The target is guanyl-specific ribonuclease Sa: MLAAGALAVTPGWARGPAIQDVGSVALAELPSEAQTTDRLIRAGGPFPYPKDGTVFGNRERLLPIKPRGHYREYTVKTPGARDRGARRIVCGGRPPTRPETCFYTGDHYASFRRIVY

The starting antibody Fv, numbered sequentially along each chain, is: VH: EVTLKESGPALVKPTQTLTLTCTFSGFSLATDVEVVGWIRQPPGKALEWLANIFSDDEKVYNPSLKNRLTISKDTSKNQVVLTMTNMDPVDTATYYCARGFNTDDAVWGQGTMVTVSS VL: DIQMTQSPSSLSASVGDRVTITCLASEDIYENLAWYQQKPGKAPKLLIYAADFLKSGVPSRFSGSGSGTDYTLTISSLQPEDFATYYCQQALGTSVTFGGGTKVEIK

This is the structural model for those sequences.
């Protein structure tokens, strides 16, 4: 990549690309509720919350950019909460029961870590 | 091999309470099963979902029947139990339990026929 | 509660025919849809999950398609063992709903 002067035609490199490094976490190190949600995703539902299994838009672009419909969101129960809480798993790829990649958020989509199996 | 087997009475009188048991073999309800459901099918009619129980003991019921249904599990016996109150002849059906629904490894029991008549 | 409208309720066909069965959901179900085959006296058998994924061991003449509210099961060349009743089933969110069924009979 040429850093000085005008660039003619070189795809995908004009400015040093940022690495999409959301960090990672082993499934076994996540709360037991996240492990339960992971098993339910692989079982194909149904799910305990009405919005589980719906499309996650990735509007903040915190996850790798993919076509709409690639990501689906799932609730991770927060013990004692009356609502959905802030914990989620977001998975991408098809079939949804064998996703390519899943991510965990504990802060309502404000940050993610990739789940390692 | 993973199997599910329904058991309970073949004949129930109107107004009585039906109790059905689903027994798991080949895997553990405590560790290997995320959701179990009950489905029924009147003779010659479509399938009708009744209830689900999740591994964390969350329960969901068919809204049209929820005041008559109770689902529970006993992981020590590897069993899921369905109770349906105030039985009526229209409740005559084959009753199935199933583990999973929309996944490659979904498993259904063979079903048990329950007749409600005097 | 998500309603599933399945059509037709029955059809007659010959061996070798292409058969198409449809299900309409009352709202978007995000491809959380399965197709089952049921023969008399037997439990339902899963054919298709996640709208268009073939269950292991199911012949490739079976296929699923659709998105949003509209879903289709296709049998490309009907075989004698395919005469059965077919059900669609959604599992989005908390509830499970089956279509009314389609009985496929020999012509």
């Amino acid at each position: 990549m040429l850093a000085a002067g005008a660039l003619a035609v070189t795809p995908g490199w004009a400015r040093g690309p940022a690495i999409q490094d959301v960090g990672s976490v082993a499934l076994a190190e996540l709360p037991s509720e996240a492990q339960t949600t992971d098993r339910l995703i692989r079982a194909g539902g149904p799910f305990p919350y009405p919005k589980d299994g719906t499309v996650f838009g990735n509007r903040e672009r915190l996850l790798p950019i993919k076509p709409r419909g690639h990501y689906r969101e799932y609730t991770v129960k927060t013990p004692g909460a009356r609502d959905r809480g802030a914990r989620r798993i977001v998975c991408g790829g098809r079939p949804p029961t064998r996703p390519e990649t899943c991510f965990y958020t504990g802060d309502h989509y404000a940050s993610f870590r990739r789940i390692v199996y | 091999e993973v199997t599910l087997k329904e058991s309970g009475p073949a004949l129930v009188k109107p107004t009585q309470t039906l109790t059905l048991t689903c027994t798991f073999s080949g895997f553990s309800l405590a560790t290997d099963v995320e959701v179990v459901g009950w489905i029924r099918q009147p003779p010659g009619k479509a399938l009708e979902w009744l209830a689900n129980i999740f591994s964390d003991d969350e329960k969901v019921y068919n809204p049209s029947l929820k005041n008559r249904l109770t689902i529970s599990k006993d992981t020590s016996k590897n069993q899921v139990v369905l109770t349906m109150t105030n039985m009526d002849p229209v409740d005559t059906a084959t009753y199935y339990c199933a583990r999973g629904f929309n996944t490659d490894d979904a498993v259904w029991g063979q079903g048990t026929m329950v007749t409600v008549s005097s | 509660d998500i309603q599933m409208t399945q059509s037709p309720s029955s059809l007659s066909a010959s061996v070798g025919d292409r058969v198409t069965i449809t299900c309409l959901a009352s709202e978007d179900i995000y491809e959380n849809l399965a197709w089952y085959q049921q023969k008399p006296g037997k439990a339902p058998k899963l054919l298709i999950y996640a709208a268009d994924f073939l269950k292991s061991g199911v012949p490739s003449r079976f296929s699923g398609s659709g998105s949003g509210t509209d879903y289709t099961l296709t049998i490309s060349s009907l075989q004698p063992e395919d005469f059965a009743t077919y059900y669609c089933q959604q599992a989005l969110g908390t509830s499970v709903t089956f279509g009314g069924g389609t009985k496929v009979e020999i012509k």

All structures and binding outcomes are predictions from modelled interfaces, not measurements.

## Variant 1

The edits are light tyrosine 30 to methionine and light alanine 91 to arginine. The tyrosine rests on target Thr54 and Val55 and makes a backbone hydrogen bond to Arg72; the alanine touches target Pro46. This variant may well bind far less tightly than the starting design, which remains the incumbent. No reliable pose emerges, but arginine may be too bulky beside the proline.

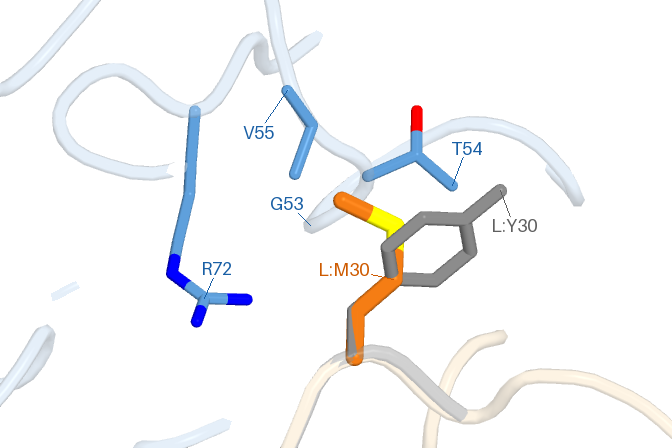
Light tyrosine 30 (gray) to methionine (orange), overlaid on the earlier pose, with target Thr54, Val55 and Arg72 (blue). The close-ups each come from a single predicted structure, whose polar contacts are dashed; only those that persist from model to model count as bonds in the text.

## Variant 2

Light asparagine 32 to aspartate accompanies light threonine 94 to glutamine. The asparagine grazes target Gly53 and Arg72; the threonine contacts target Pro48 and Tyr49 and pairs backbones with Phe47. Adding these edits should weaken binding. The aspartate finds no stable partner, so its charge may be desolvated without compensation. The glutamine trades target Tyr49 for Pro50 and hydrogen-bonds to the Pro48 backbone.

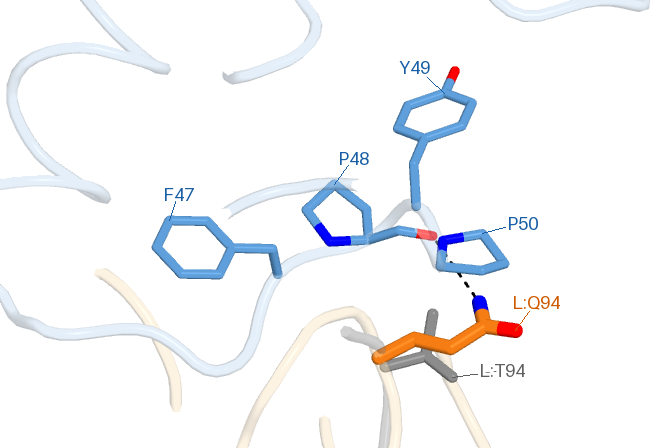
Light threonine 94 to glutamine, with target Phe47 through Pro50.

## Variant 3

Light tyrosine 49 to serine and light phenylalanine 53 to isoleucine replace rings lying against target Pro95, the latter also against Arg94. Introducing them is predicted to lower binding sharply. The pose is uncertain; the smaller side chains probably cover the proline less well.

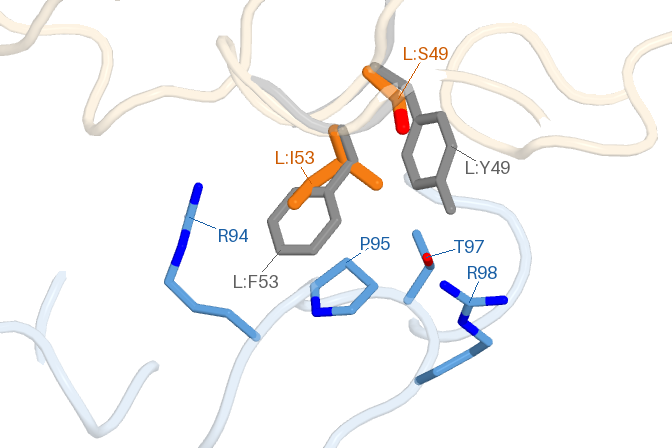
Light tyrosine 49 to serine and phenylalanine 53 to isoleucine, overlaid on the earlier pose, with target Arg94 and Pro95.

## Variant 4

The edits are heavy glutamate 34 to tryptophan and heavy threonine 103 to phenylalanine. The glutamate salt-bridges target Arg39 and touches Leu40 and Ala43; the threonine touches target Ala43 and hydrogen-bonds to the Arg42 backbone. Once both are introduced, the antibody becomes a far weaker predicted binder. No dependable pose results, perhaps because the large rings crowd the target helix.

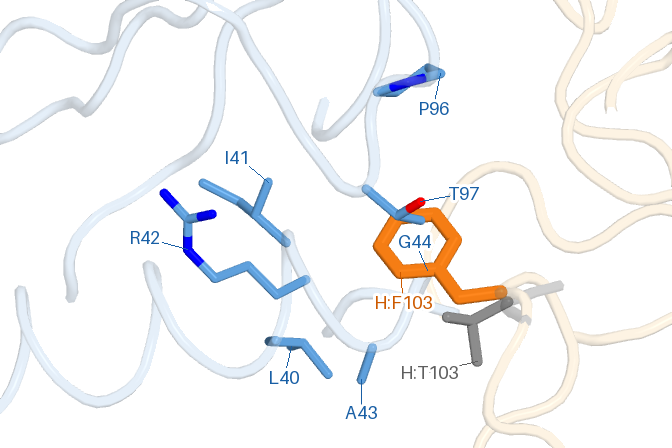
Heavy threonine 103 to phenylalanine, overlaid on the earlier pose, with target Arg42 and Ala43.

## Variant 5

The same helix-facing residues change: heavy glutamate 34 to phenylalanine and heavy threonine 103 to isoleucine. Versus the incumbent, this variant is expected to bind worse. The phenylalanine makes no lasting contact, while the isoleucine meets target Ala43 and Gly44. Losing the salt bridge and hydrogen bond plausibly outweighs the new packing.

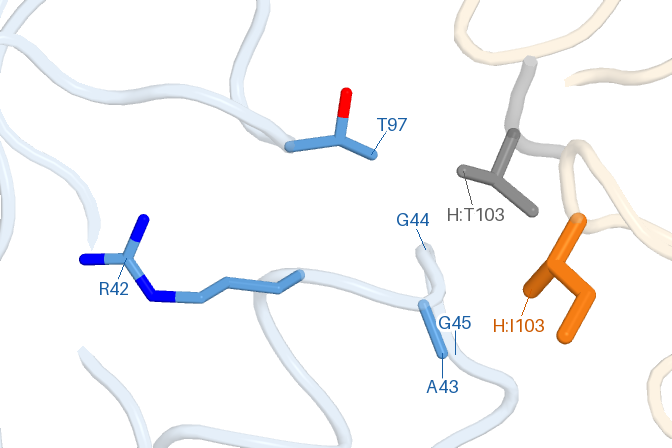
Heavy threonine 103 to isoleucine, with target Arg42 through Gly45.

## Variant 6

Heavy aspartate 56 to glutamate joins light alanine 91 to serine. The aspartate salt-bridges target Lys77, and the alanine touches target Pro46. Taken together, these edits may well tighten binding, and both enter the incumbent. The glutamate has no consistent partner, and the serine only brushes target Gly44 and Pro46. Heavy Val33 and Val35 gain packing on target Arg39 and Ala43, respectively, but heavy Glu34 loses its salt bridge. These contacts do not readily explain the gain.

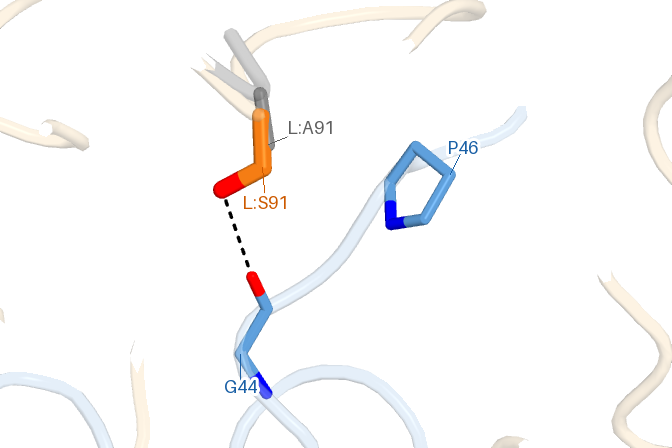
Light alanine 91 to serine, with target Gly44 and Pro46.

## Variant 7

The edits are heavy aspartate 32 to glutamate and heavy glutamate 58 to isoleucine. Heavy Asp32 has no persistent contact, whereas heavy Glu58 salt-bridges target Lys77. Adding the pair should tighten binding, and both carry forward. Heavy Glu32 remains unengaged, while the isoleucine settles against target Leu40 and Pro48, suggesting that this nonpolar patch suits hydrocarbon better than charge.

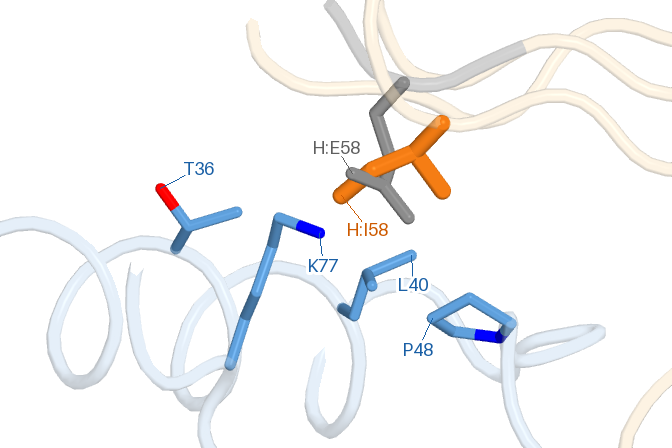
Heavy glutamate 58 to isoleucine, with target Leu40, Pro48 and Lys77.

## Variant 8

Light phenylalanine 53 to leucine accompanies light glycine 93 to glutamate. The phenylalanine covers target Arg94 and Pro95; the glycine shares backbone hydrogen bonds with target Phe47 and Asp52. Introducing both is expected to lower binding greatly. The leucine retains only target Pro95, and the glutamate merely skims Pro46 and Phe47. Lost packing, lost backbone bonds or repulsion from target Asp52 could each contribute.

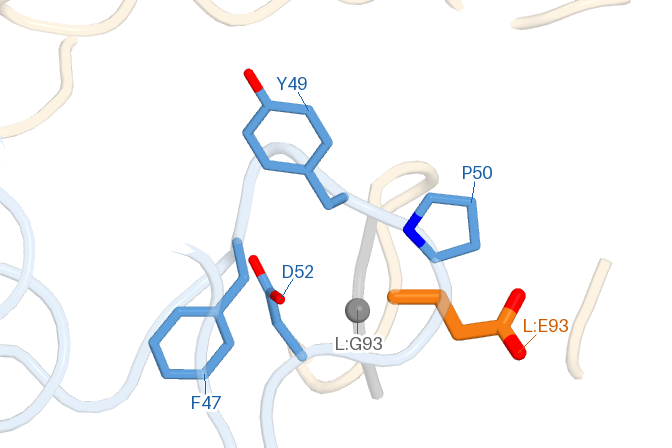
Light glycine 93 to glutamate, with target Phe47 and Asp52.

## Variant 9

Heavy valine 33 to glutamate and light leucine 92 to tyrosine replace residues touching target Arg39 and Thr54, respectively. With both in place, the antibody becomes a much weaker predicted binder. It cannot be placed confidently on the target, leaving the cause unresolved.

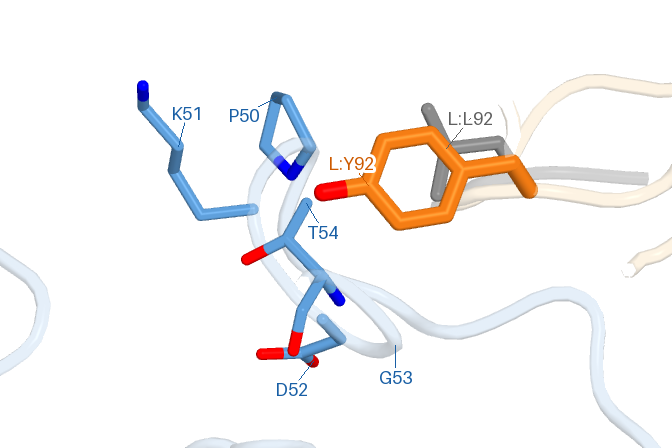
Light leucine 92 to tyrosine, overlaid on the earlier pose, with target Pro50 through Thr54.

## Variant 10

The edits are heavy valine 60 to leucine and light leucine 92 to histidine. The valine scarcely reaches target Pro46 and Phe47; light Leu92 rests on target Thr54. Versus the incumbent, this variant is predicted to bind better, and replaces it. Heavy Leu60 now packs against target Pro46 and Phe47, while the histidine only grazes the target loop around Gly53. Leucine's longer reach may explain the gain, although neither edit is isolated.

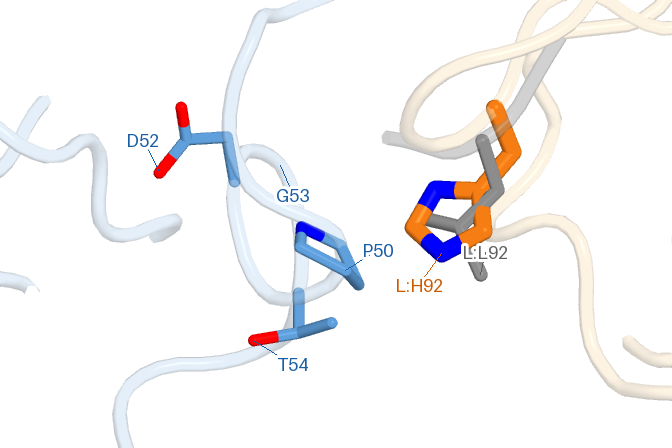
Light leucine 92 to histidine, with target Pro50, Asp52, Gly53 and Thr54.

## Variant 11

Heavy serine 55 to proline joins light threonine 94 to glutamine. The serine has no regular partner; the threonine lies along target Pro48, Tyr49 and Pro50. This variant may well bind far less tightly than the incumbent. The proline contacts target Arg39, which heavy Phe54 releases, and the glutamine again bonds to the target Pro48 backbone while leaving Tyr49. Proline may distort its heavy-chain loop.

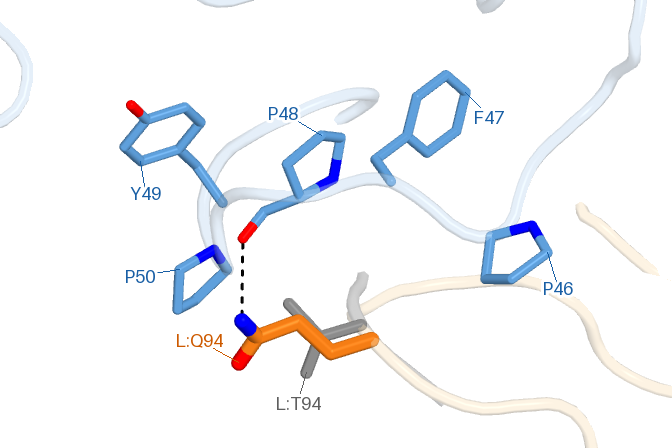
Light threonine 94 to glutamine, with target Pro46 through Pro50.

## Variant 12

Heavy phenylalanine 54 to serine accompanies light threonine 94 to glutamine. The phenylalanine spans target Thr36, Arg39 and Leu40, and the threonine target Pro48 through Pro50. Adding these edits should make binding much weaker. The serine hardly reaches target Leu40, whereas the glutamine preserves the threonine's packing. Uncovering the helix is a likely cost, despite a new salt bridge from heavy Glu56 to target Arg39.

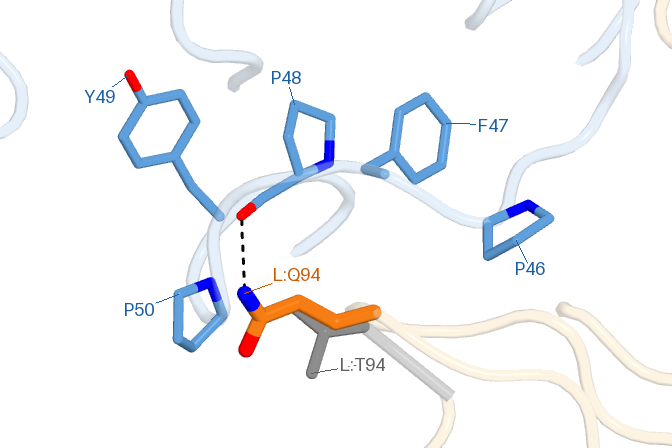
Light threonine 94 to glutamine, with target Pro48, Tyr49 and Pro50.

## Variant 13

The edits are light glycine 93 to phenylalanine and light threonine 94 to tyrosine. The glycine pairs backbones with target Phe47; the threonine contacts target Pro48 through Pro50. Introducing both is predicted to lower binding steeply. The phenylalanine takes over the packing, and the backbone pairing passes to light His92 and Tyr94, suggesting that the rings push their loop out of register.

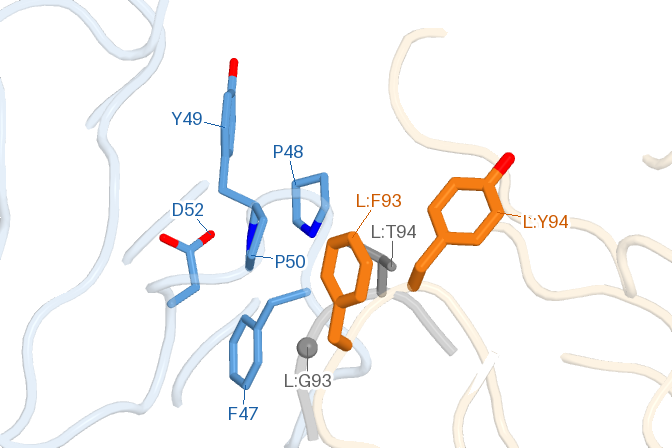
Light glycine 93 to phenylalanine and threonine 94 to tyrosine, with target Phe47 through Pro50.

## Variant 14

Heavy phenylalanine 54 to threonine joins heavy threonine 103 to isoleucine. The phenylalanine covers target Thr36, Arg39 and Leu40; heavy Thr103 brushes target Arg42 and Ala43. Once edited, the antibody is expected to be a far weaker binder. Heavy Thr54 keeps only target Leu40, while the isoleucine meets target Ala43 and Thr97. Again, new contacts seem unable to replace the ring.

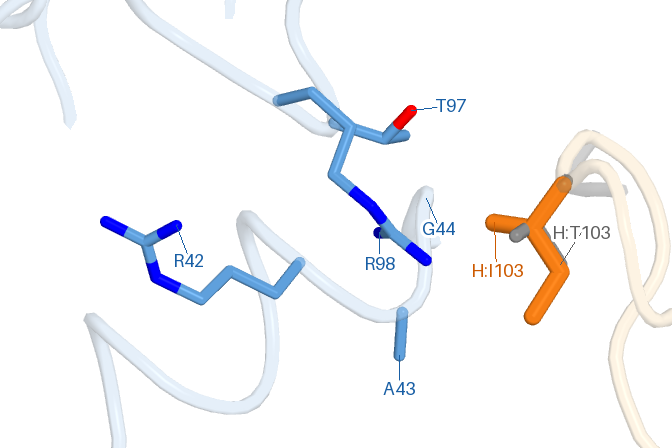
Heavy threonine 103 to isoleucine, with target Arg42, Ala43 and Thr97.

## Variant 15

Light phenylalanine 53 to tyrosine accompanies light glycine 93 to asparagine. The phenylalanine touches target Arg94 and Pro95, and the glycine bonds to the target Phe47 backbone. Versus the incumbent, this variant is predicted to bind about equally well, and is not retained. The tyrosine preserves both contacts. The asparagine touches target Phe47, Tyr49 and Pro50 and hydrogen-bonds to the Pro50 and Asp52 backbones. Packing lost by heavy Leu60 and light Tyr49 and Thr94 may offset these gains.

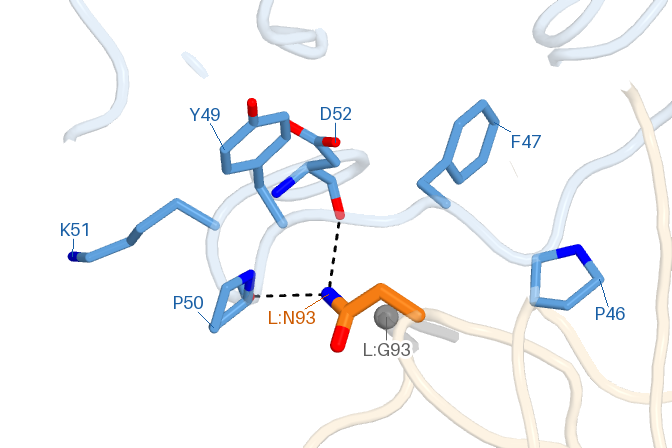
Light glycine 93 to asparagine, with target Phe47, Tyr49, Pro50 and Asp52.

## Design and target preferences

Variant 10 is best overall, with far better predicted binding than the start. It carries heavy Glu32, Glu56, Ile58 and Leu60, and light Ser91 and His92: VH: EVTLKESGPALVKPTQTLTLTCTFSGFSLATEVEVVGWIRQPPGKALEWLANIFSEDIKLYNPSLKNRLTISKDTSKNQVVLTMTNMDPVDTATYYCARGFNTDDAVWGQGTMVTVSS VL: DIQMTQSPSSLSASVGDRVTITCLASEDIYENLAWYQQKPGKAPKLLIYAADFLKSGVPSRFSGSGSGTDYTLTISSLQPEDFATYYCQQSHGTSVTFGGGTKVEIK

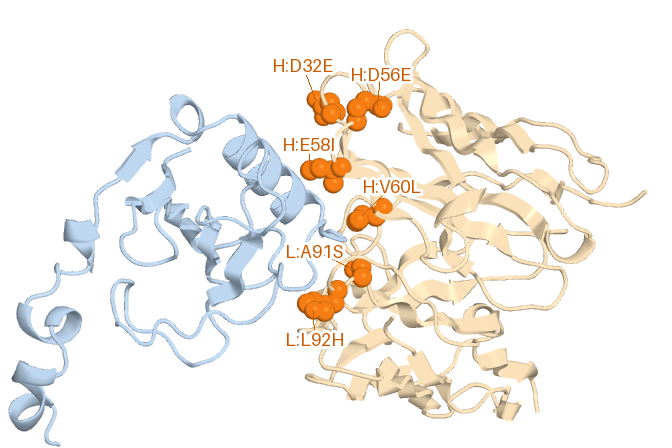
The final complex, with the target pale blue, the binder pale orange and altered side chains as orange spheres.

Because all edits come in pairs, preferences at single positions are inferred. The predictions favor hydrophobic coverage of the target's helix and adjoining loop: an aromatic ring at heavy 54 over Thr36, Arg39 and Leu40, with aliphatic side chains at heavy 58 and 60 reaching Leu40, Pro46 and Phe47. They also favor aromatics at light 49 and 53 against target Pro95, beside the salt bridge from light Asp52 to target Arg94, and keeping light Tyr30 on target Thr54 and Val55. Along target Phe47 through Pro50, they favor glycine, or possibly asparagine, at light 93 and threonine at light 94.

The predictions disfavor replacing those rings with smaller side chains, or placing aromatics at heavy 34 and 103 or light 92 through 94. Variants carrying light Arg91, Glu93 or Gln94 also lose predicted binding, the last in every pairing despite its added hydrogen bond.